The starting design was a 63-residue minibinder, two helices joined by a short loop, set against a putative surface protein with fasciclin (FAS1) repeats from Steroidobacteraceae.

Target: MPFANRSLLAVFLSTILCLTAAQAEEHSPRPEFTRLTRVHGTIVDVAVSNPDFSTLVAALQAADLVSTLQGPGPFTVFAPTNSAFAKIPEGILNFLLADPAALTSVLTYHVTAGRKDLRYSFIPWKLKTVQGQVVYGDRDRFSLSINNAQVQGRVIVADNGLIYVIDSVLLPQFQ

Starting design: SEEEIIEDIKDYIEDIEIELEYLEKLVKNDGDKDDKIEEIINILISIAMTLKDLIELIKEILQ

Modelled complex:
């Protein structure tokens, strides 16, 4: 029986090695929202340099908020893409275009004071925005959301804060 | 794959470098001491969590 015991040990060790290799092959990459990308410049410089934020930049200019976001901060900004703006129902869009105070309220709802690292928030949290109302965050293994908007891509680290790219515009409650 | 794992290790290292850059900026800047202490604590927590994720990756490889 000594040869049978050595053969069983070899089979057992080979099986363990095979299982560990299979686990290594099943490794999933980090979700993008847990990764950082350093981009030199202010939050505004980053937004201006990226054509996916052209609507956001135009809205910030119309609301006279560019100089505010060029300030020292730090700020945390939830930046909707052009496709996120395209999801806004026409009635809401027309209301915002007709009411500069409402536009400013929507835009400042996307800004929080301070550098808020949300990659490691595992329990629903809330952040008070510059507009005054709170946004609610939720994270699981595969996604990070702000209210109903999903964070896309890496967290962008600018000179004066953090940018979370989102796939929908955040809308505060209006009176 | 091994290439994906190596890429993830590089990403953890890059994140730590970015986080350390911010910590250095906080230490060097003049500002309200109470605000700086809170931000230093927050960035140290971020660094610790990045290291924890790297350790968990290493543990997965060794299993």
């Amino acid at each position: 029986m000594p040869f049978a015991n050595r053969s069983l040990l070899a089979v057992f060790l080979s099986t363990i090695l095979c299982l560990t290799a299979a686990q290594a092959e099943e490794h999933s990459p980090r979700p993008e929202f847990t990764r950082l990308t350093r981009v030199h410049g202010t939050i505004v410089d980053v937004a201006v340099s990226n054509p996916d934020f052209s609507t956001l930049v135009a809205a910030l200019q119309a609301a006279d908020l560019v100089s505010t976001l060029q300030g020292p901060g730090p700020f945390t900004v939830f930046a909707p893409t052009n496709s996120a703006f395209a999801k806004i129902p026409e009635g809401i869009l027309n209301f915002l275009l007709a009411d500069p105070a409402a536009l400013t309220s929507v835009l400042t709802y996307h800004v929080t004071a301070g550098r808020k690292d949300l990659r490691y928030s595992f329990i629903p949290w809330k952040l008070k925005t510059v507009q005054g109302q709170v946004v609610y965050g939720d994270r699981d293994r595969f996604s990070l959301s702000i209210n109903n908007a999903q964070v896309q891509g890496r967290v962008i680290v600018a000179d004066n804060g953090l940018i979370y790219v989102i796939d929908s515009v955040l809308l505060p409650q209006f009176q | 794959s091994e290439e994906e794992i190596i890429e993830d290790i590089k990403d953890y290292i890059e994140d730590i470098e970015i986080e350390l850059e911010y910590l250095e900026k906080l230490v060097k800047n003049d500002g309200d001491k109470d605000d700086k202490i809170e931000e230093i604590i927050n960035i140290l927590i971020s660094i610790a969590m990045t290291l924890k994720d790297l350790i968990e990756l290493i543990k997965e490889i060794l299993q």

Helix 1 made most of the contacts. Its Asp8, Asp11, Asp15, Glu19 and Glu21 formed salt bridges with target arginines, while Ile18 rested on the target's Leu36, Arg38 and Val157. Helix 2 lay by the target loop bearing Asp117 and Tyr120, and reached the target's His27 through Leu57.

Every structure and outcome here was computed, and none was checked by experiment. Each step edited the best design so far, the template, and was compared with it.

## Step 1: position 26

The edit p.Leu26Asn replaced a helix 1 leucine that had no lasting contact with the target. With it, predicted binding was comparable, and the template stayed. Asn26 found no partner either, although binder Ile18 picked up the target's Thr37. In this pose, the position seemed to matter little.

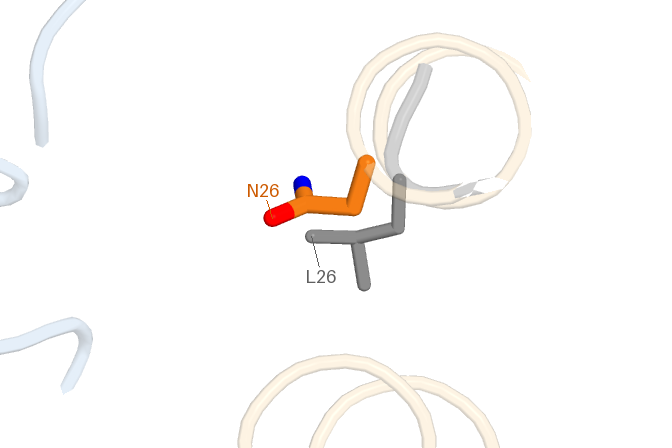
The p.Leu26Asn site, with the old side chain gray and the new one orange; target residues, blue in close-ups, are too distant to be drawn. These views use one predicted model apiece and draw its polar contacts as dashes; a bond that most other predictions lack is treated as absent in the text.

## Step 2: positions 12 and 39

In p.Tyr12Ile/p.Glu39Val, the helix 1 tyrosine had leaned on the target's Arg30, and the helix 2 glutamate had only grazed its Pro74. Of the two designs, the better predicted binder was the template, which was kept. The variant could not be placed reliably. Losing an aromatic face against arginine may have hurt, as may putting β-branched residues into helices, but the edits could not be separated.

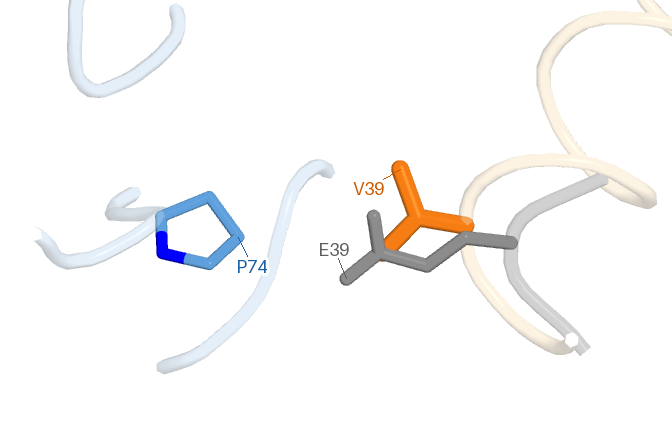
The p.Glu39Val edit near target Pro74.

## Step 3: positions 19 and 49

Next came p.Glu19Phe/p.Met49Asp. Glu19 had touched the target's Leu36 and paired with its Arg119, close to the like-charged Asp117; Met49 had lain against the target's Tyr120 and Phe122. When both edits went in, predicted affinity fell steeply, and they were dropped. No dependable pose emerged. Giving up a salt bridge and setting a short carboxylate against aromatic rings were both plausible costs.

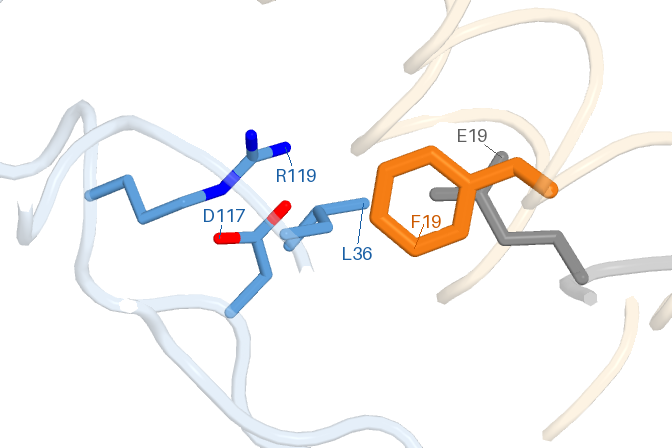
The p.Glu19Phe edit with target Leu36, Asp117 and Arg119.

## Step 4: position 15

The edit p.Asp15Pro changed a helix 1 residue that bridged to the target's Arg30 and Arg119, touched its Leu36 and hydrogen-bonded to that residue's backbone. The binder carrying it badly underperformed the template in predicted binding and was discarded. Its placement was uncertain. Proline cannot make those polar contacts, and it probably also distorted the main binding helix.

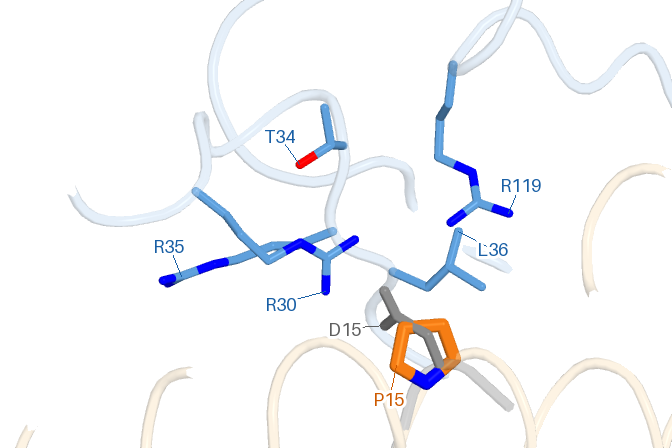
The p.Asp15Pro variant laid onto the template's pose, with target Arg30, Leu36 and Arg119.

## Step 5: positions 22 and 50

In p.Tyr22Met/p.Thr50Asp, the helix 1 tyrosine had rested on the target's Arg115, and the helix 2 threonine had hydrogen-bonded to its Tyr120. By the model's account, the pair likely enhanced binding, and it became the template.

Met22 reached the target's Val157 and Leu162, a hydrophobic patch suited to a flexible, nonpolar chain. Asp50 kept the bond to Tyr120 and added salt bridges with the target's Arg30 and Arg119. Either edit could have outweighed the loss of binder Asp8's hydrogen bond to target His27.

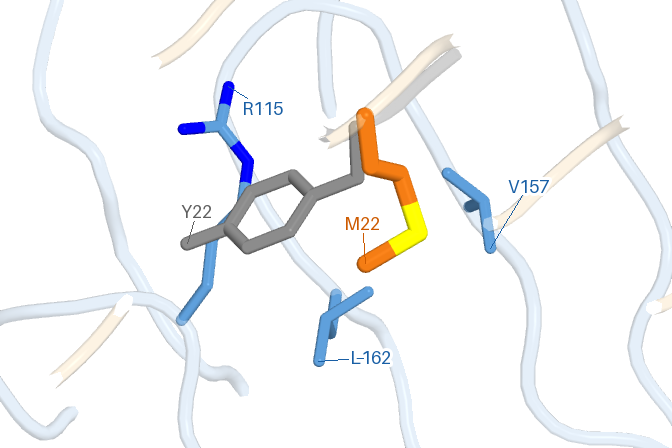
The p.Tyr22Met edit with target Arg115, Val157 and Leu162, the old binder laid onto the new pose.

## Step 6: positions 1 and 57

The edits p.Ser1Tyr/p.Leu57Ile changed the N-terminal serine, which had brushed the target's Ala24, and the helix 2 leucine against its His27. With these made, predicted binding was poorer, so the template stood. The pose shifted: Tyr1 held no contact, Ile57 still met His27, and binder Asp8 regained its bond to that histidine. These contacts did not explain the decline.

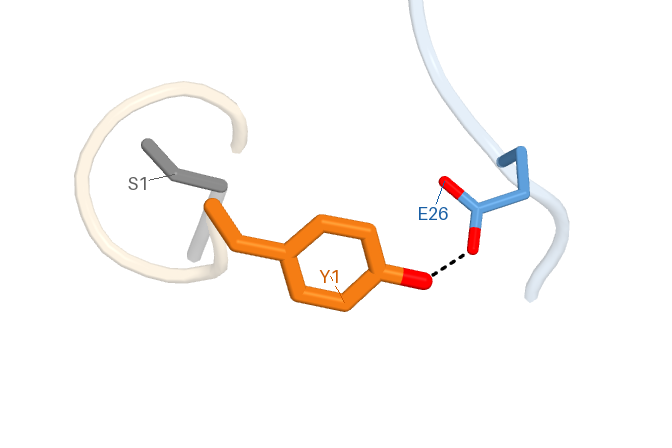
The p.Ser1Tyr edit near target Glu26, the old binder laid onto the new pose.

## Step 7: positions 20 and 46

In p.Leu20Val/p.Ser46Arg, the helix 1 leucine had no regular target partner, while the helix 2 serine hydrogen-bonded to the target's Asp117 and touched its Tyr120. Between template and variant, the prediction favored the template, which remained.

Val20 stayed out of the interface. Arg46 touched both of the serine's partners and formed a salt bridge with Asp117, but also came close to the target's Arg119. Repulsion there may have offset the new pairing, or valine may have weakened helix 1.

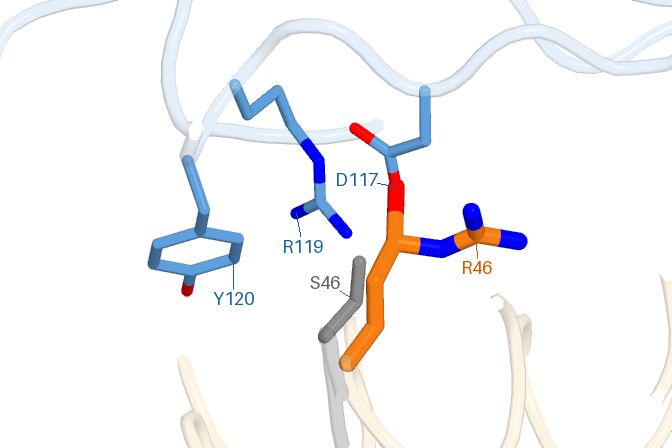
The p.Ser46Arg edit with target Asp117, Arg119 and Tyr120.

## Step 8: positions 15 and 46

The pair p.Asp15Asn/p.Ser46Asp moved a negative charge between helices. Asp15 had engaged the target's Arg30 and Leu36, and Ser46 its Asp117 and Tyr120. When these edits went in, predicted affinity held, and the template was unchanged.

In a shifted pose, Asn15 hydrogen-bonded to the backbone of target Thr34 and Leu36, while Asp46 sat against the like-charged target Asp117. Binder Asp8 and Asp11 gained salt bridges with target Arg35 and Arg154, respectively, and binder Tyr12 bonded to Thr34. However, binder Met22 lost target Leu162, and Asp50 lost target Arg30. Gains and losses apparently balanced.

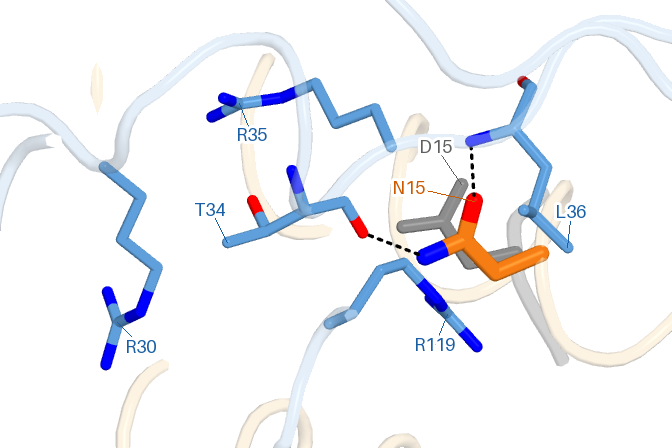
The p.Asp15Asn edit with target Arg30, Thr34, Arg35, Leu36 and Arg119.

## Step 9: positions 2 and 29

The edits p.Glu2Lys/p.Asn29Trp replaced residues in helix 1 and the connecting loop, neither in steady touch with the target. The binder carrying them outperformed the template in predicted binding and took its place.

The pose moved, and Trp29 settled on the target's Pro74, while Lys2 remained free. Aromatic rings stack well on proline, making the tryptophan the likelier contributor, although it was never tested alone.

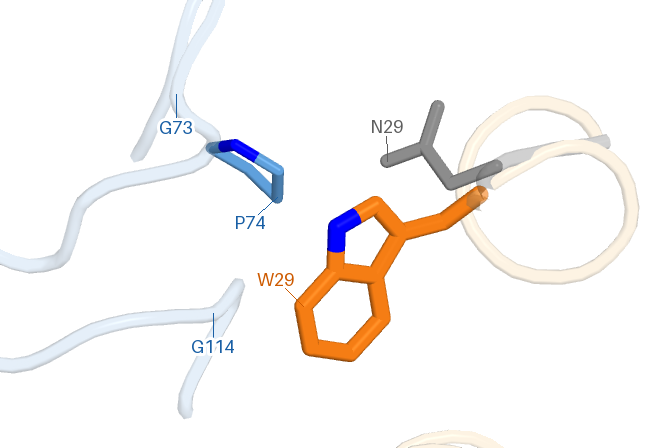
The p.Asn29Trp edit with target Gly73, Pro74 and Gly114, the old binder laid onto the new pose.

## Step 10: position 18

The edit p.Ile18Phe altered the helix 1 residue nestled among the target's Leu36, Arg38 and Val157. According to the model, it likely diminished binding severely, and it was not kept. No trustworthy pose was found. The site probably fitted a compact aliphatic group too closely to admit a rigid ring.

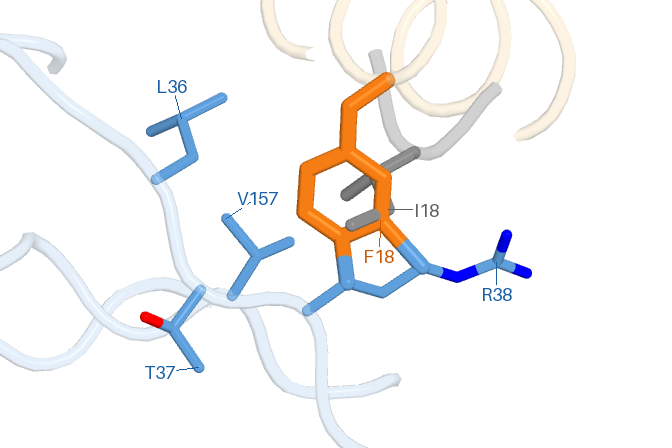
The p.Ile18Phe edit with target Leu36, Thr37, Arg38 and Val157.

## Step 11: positions 43 and 46

Both edits in p.Ile43His/p.Ser46Trp lay in helix 2. Ile43 had rested on the target's Asp117, and Ser46 now hydrogen-bonded to both Asp117 and target Arg119 while touching target Tyr120. With the two made, predicted binding was far poorer, and the template stayed. The variant had no reliable placement. Rings on successive helical turns may have crowded the target loop, though neither could be blamed individually.

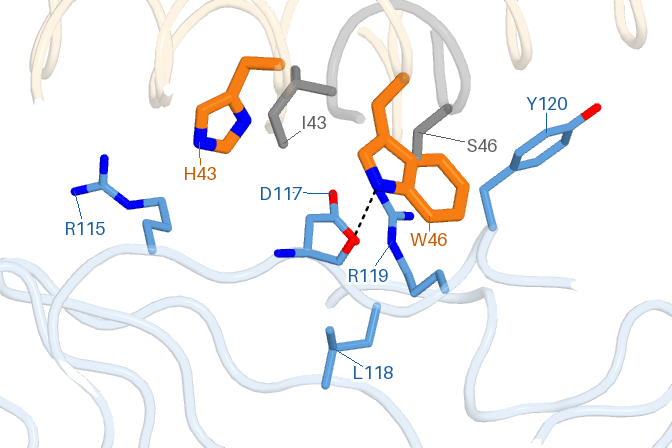
The p.Ile43His/p.Ser46Trp edits with target Arg115, Asp117, Arg119 and Tyr120.

## Step 12: position 46

The edit p.Ser46Ala removed the hydroxyl that bonded to the target's Asp117 and Arg119, beside its Tyr120. Neither design was the better predicted binder, so serine stayed. Ala46 retained only the contact with Tyr120. This suggested that the hydrogen bonds added little overall, or that alanine's preference for helices made up for them.

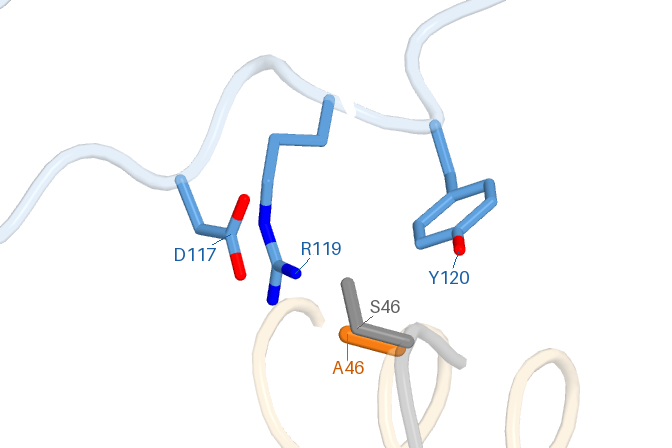
The p.Ser46Ala edit with target Asp117, Arg119 and Tyr120.

## Step 13: position 46

With p.Ser46Asn, an amide replaced the same serine beside the target's Asp117, Arg119 and Tyr120. When it went in, predicted affinity dropped sharply, and the edit was set aside.

Asn46 kept Asp117 and Tyr120 but lost the Arg119 bond, and the pose shifted. Binder Asp11 gained contact with target Arg35, and binder Lys25 moved away from target Arg115. The contacts hardly explained so large a fall, since alanine had also lacked that bond. Nor was size a complete answer: the similarly sized aspartate had been tolerated alongside p.Asp15Asn.

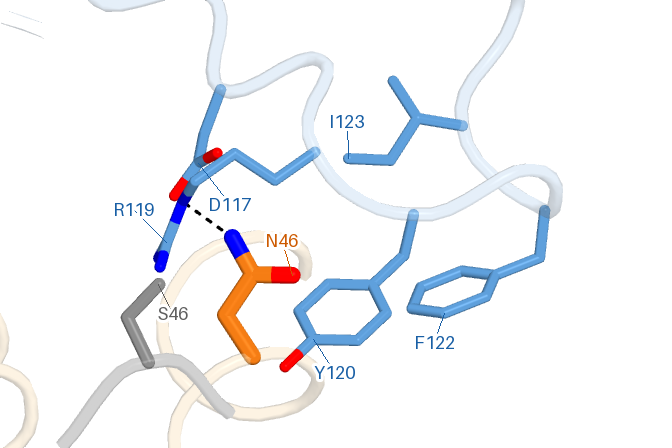
The p.Ser46Asn edit with target Asp117, Arg119, Tyr120 and Phe122.

## Step 14: position 49

The edit p.Met49Lys replaced the helix 2 methionine lying against the target's Tyr120. The resulting binder surpassed the template in predicted binding and was carried forward.

Lys49 kept that contact, and binder Asp11 came to rest on target Arg35. Lysine can lay its long hydrocarbon stem along a ring while its charge stays solvated or favors the ring face. That might explain why it suited a position where aspartate had appeared in a much poorer pair, though the contacts alone revealed little.

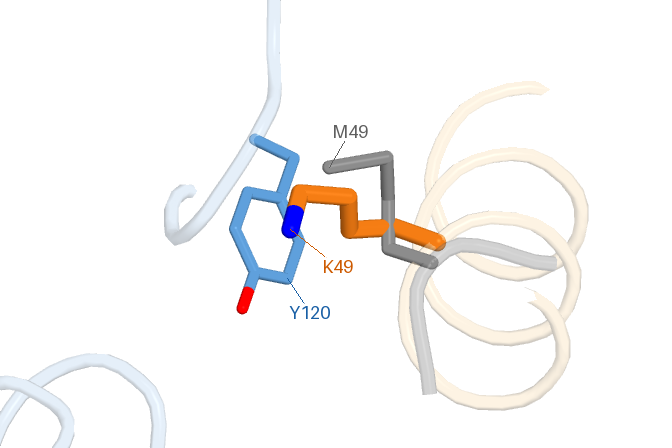
The p.Met49Lys edit with target Tyr120.

## Step 15: positions 15 and 22

In p.Asp15Arg/p.Met22Val, both in helix 1, the aspartate had engaged the target's Arg30 and Leu36, and the methionine its Val157 and Leu162. The model indicated that the pair likely weakened binding greatly, and the template was retained. The pose could not be settled. Arginine would bring positive charge toward Arg30, and valine might fall short of the hydrophobic patch; either could have been responsible.

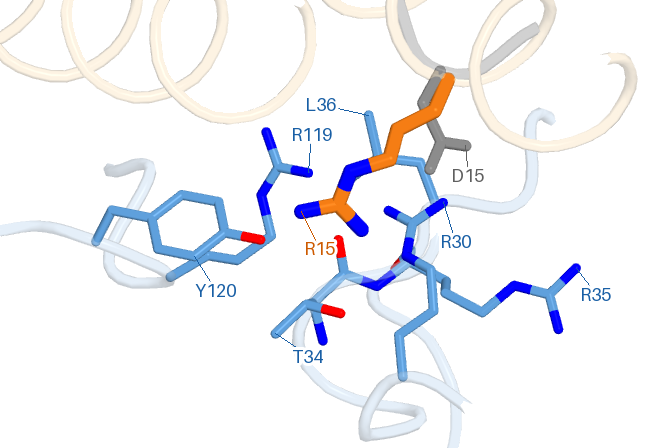
The p.Asp15Arg variant laid onto the template's pose, with target Arg30, Arg35, Leu36 and Arg119.

## Step 16: position 39

The edit p.Glu39Asp shortened a helix 2 residue that by now lay along the target's Gly114, Arg115 and Lys116, bonding to the Arg115 backbone and pairing with Lys116. With it, predicted binding was better, and the variant became the template.

Asp39 preserved both polar interactions and still touched Lys116. As the pose shifted, binder Leu26 met target Arg115 and binder Glu60 bonded to target His27, while binder Asp11 lost its packing against target Arg35. The shorter acid may have allowed a closer seating while keeping the charge that valine had lacked.

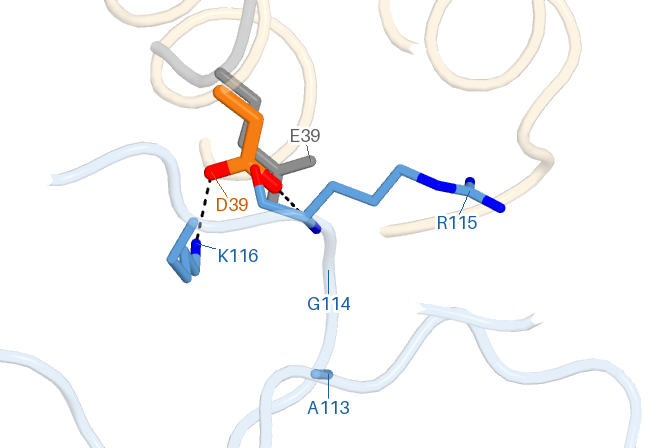
The p.Glu39Asp edit with target Ala113, Gly114, Arg115 and Lys116.

## Step 17: positions 31 and 61

The edits p.Gly31Ala/p.Ile61Leu changed a loop glycine and a helix 2 isoleucine, neither with a persistent target contact. Of the two designs, the better predicted binder was the variant, which was adopted.

Neither new residue engaged the target, and binder Glu60 lost its bond to target His27, so the contacts offered no explanation. A stiffer loop or a steadier helix end might have helped the binder hold its shape.

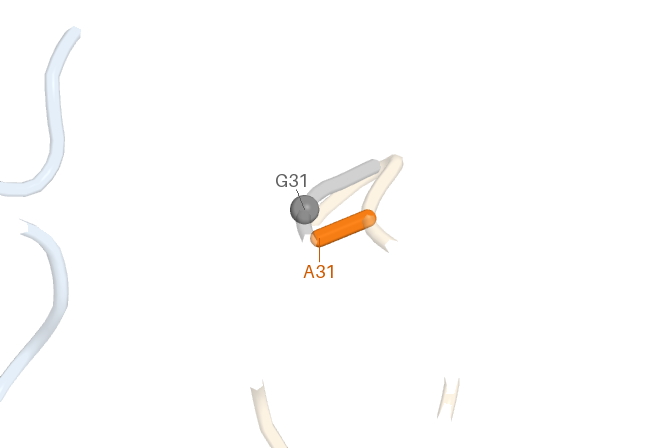
The p.Gly31Ala site, the old binder laid onto the new pose, with no target residue near enough to be drawn.

## The final design

The best design came from step 17 and carried p.Glu2Lys/p.Tyr22Met/p.Asn29Trp/p.Gly31Ala/p.Glu39Asp/p.Met49Lys/p.Thr50Asp/p.Ile61Leu. Its predicted binding was far better than the starting design's, and its interface was modelled with confidence.

Final design: SKEEIIEDIKDYIEDIEIELEMLEKLVKWDADKDDKIEDIINILISIAKDLKDLIELIKELLQ

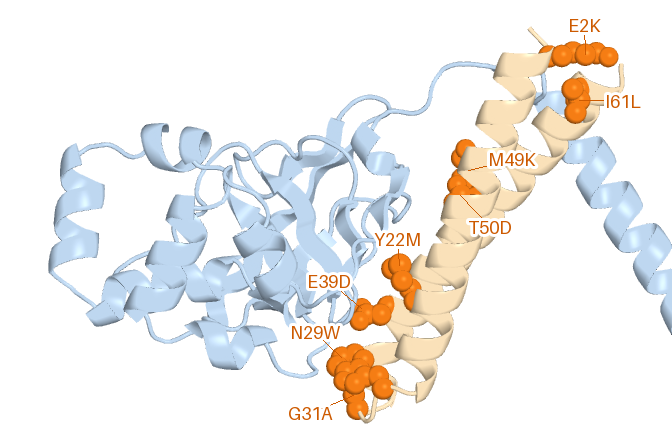
The final complex, target pale blue and binder pale orange, with side chains that differ from the start as orange spheres.

## What the target wants

The predictions favored an acidic helix 1 face, with binder Asp11, Asp15, Glu19 and Glu21 meeting target Arg35, Arg30, Arg119 and Arg38, respectively. Position 15 also bonded to the target's Leu36 backbone, which asparagine could do too. Alongside these, the favored design had compact Ile18 on target Leu36 and Val157, flexible Met22 reaching target Val157 and Leu162, and aromatic Tyr12 and Trp29 on target Arg30 and Pro74.

On helix 2, the predictions favored a short acid at 39 for target Lys116, serine or alanine at 46, and lysine at 49 against target Tyr120. Binder Ile43 and Leu57 supplied nonpolar contacts with target Asp117 and His27. Asp50 arrived in a favorable pair, but its salt bridges were absent from the final interface.

The clearest things to avoid, each predicted to be very costly alone, were proline at 15, phenylalanine at 18 and asparagine at 46. Arginine at 15, bulky residues at 43 and 46, and removing the acid at 19 or 39 were also suspect, although those changes were tested only in pairs.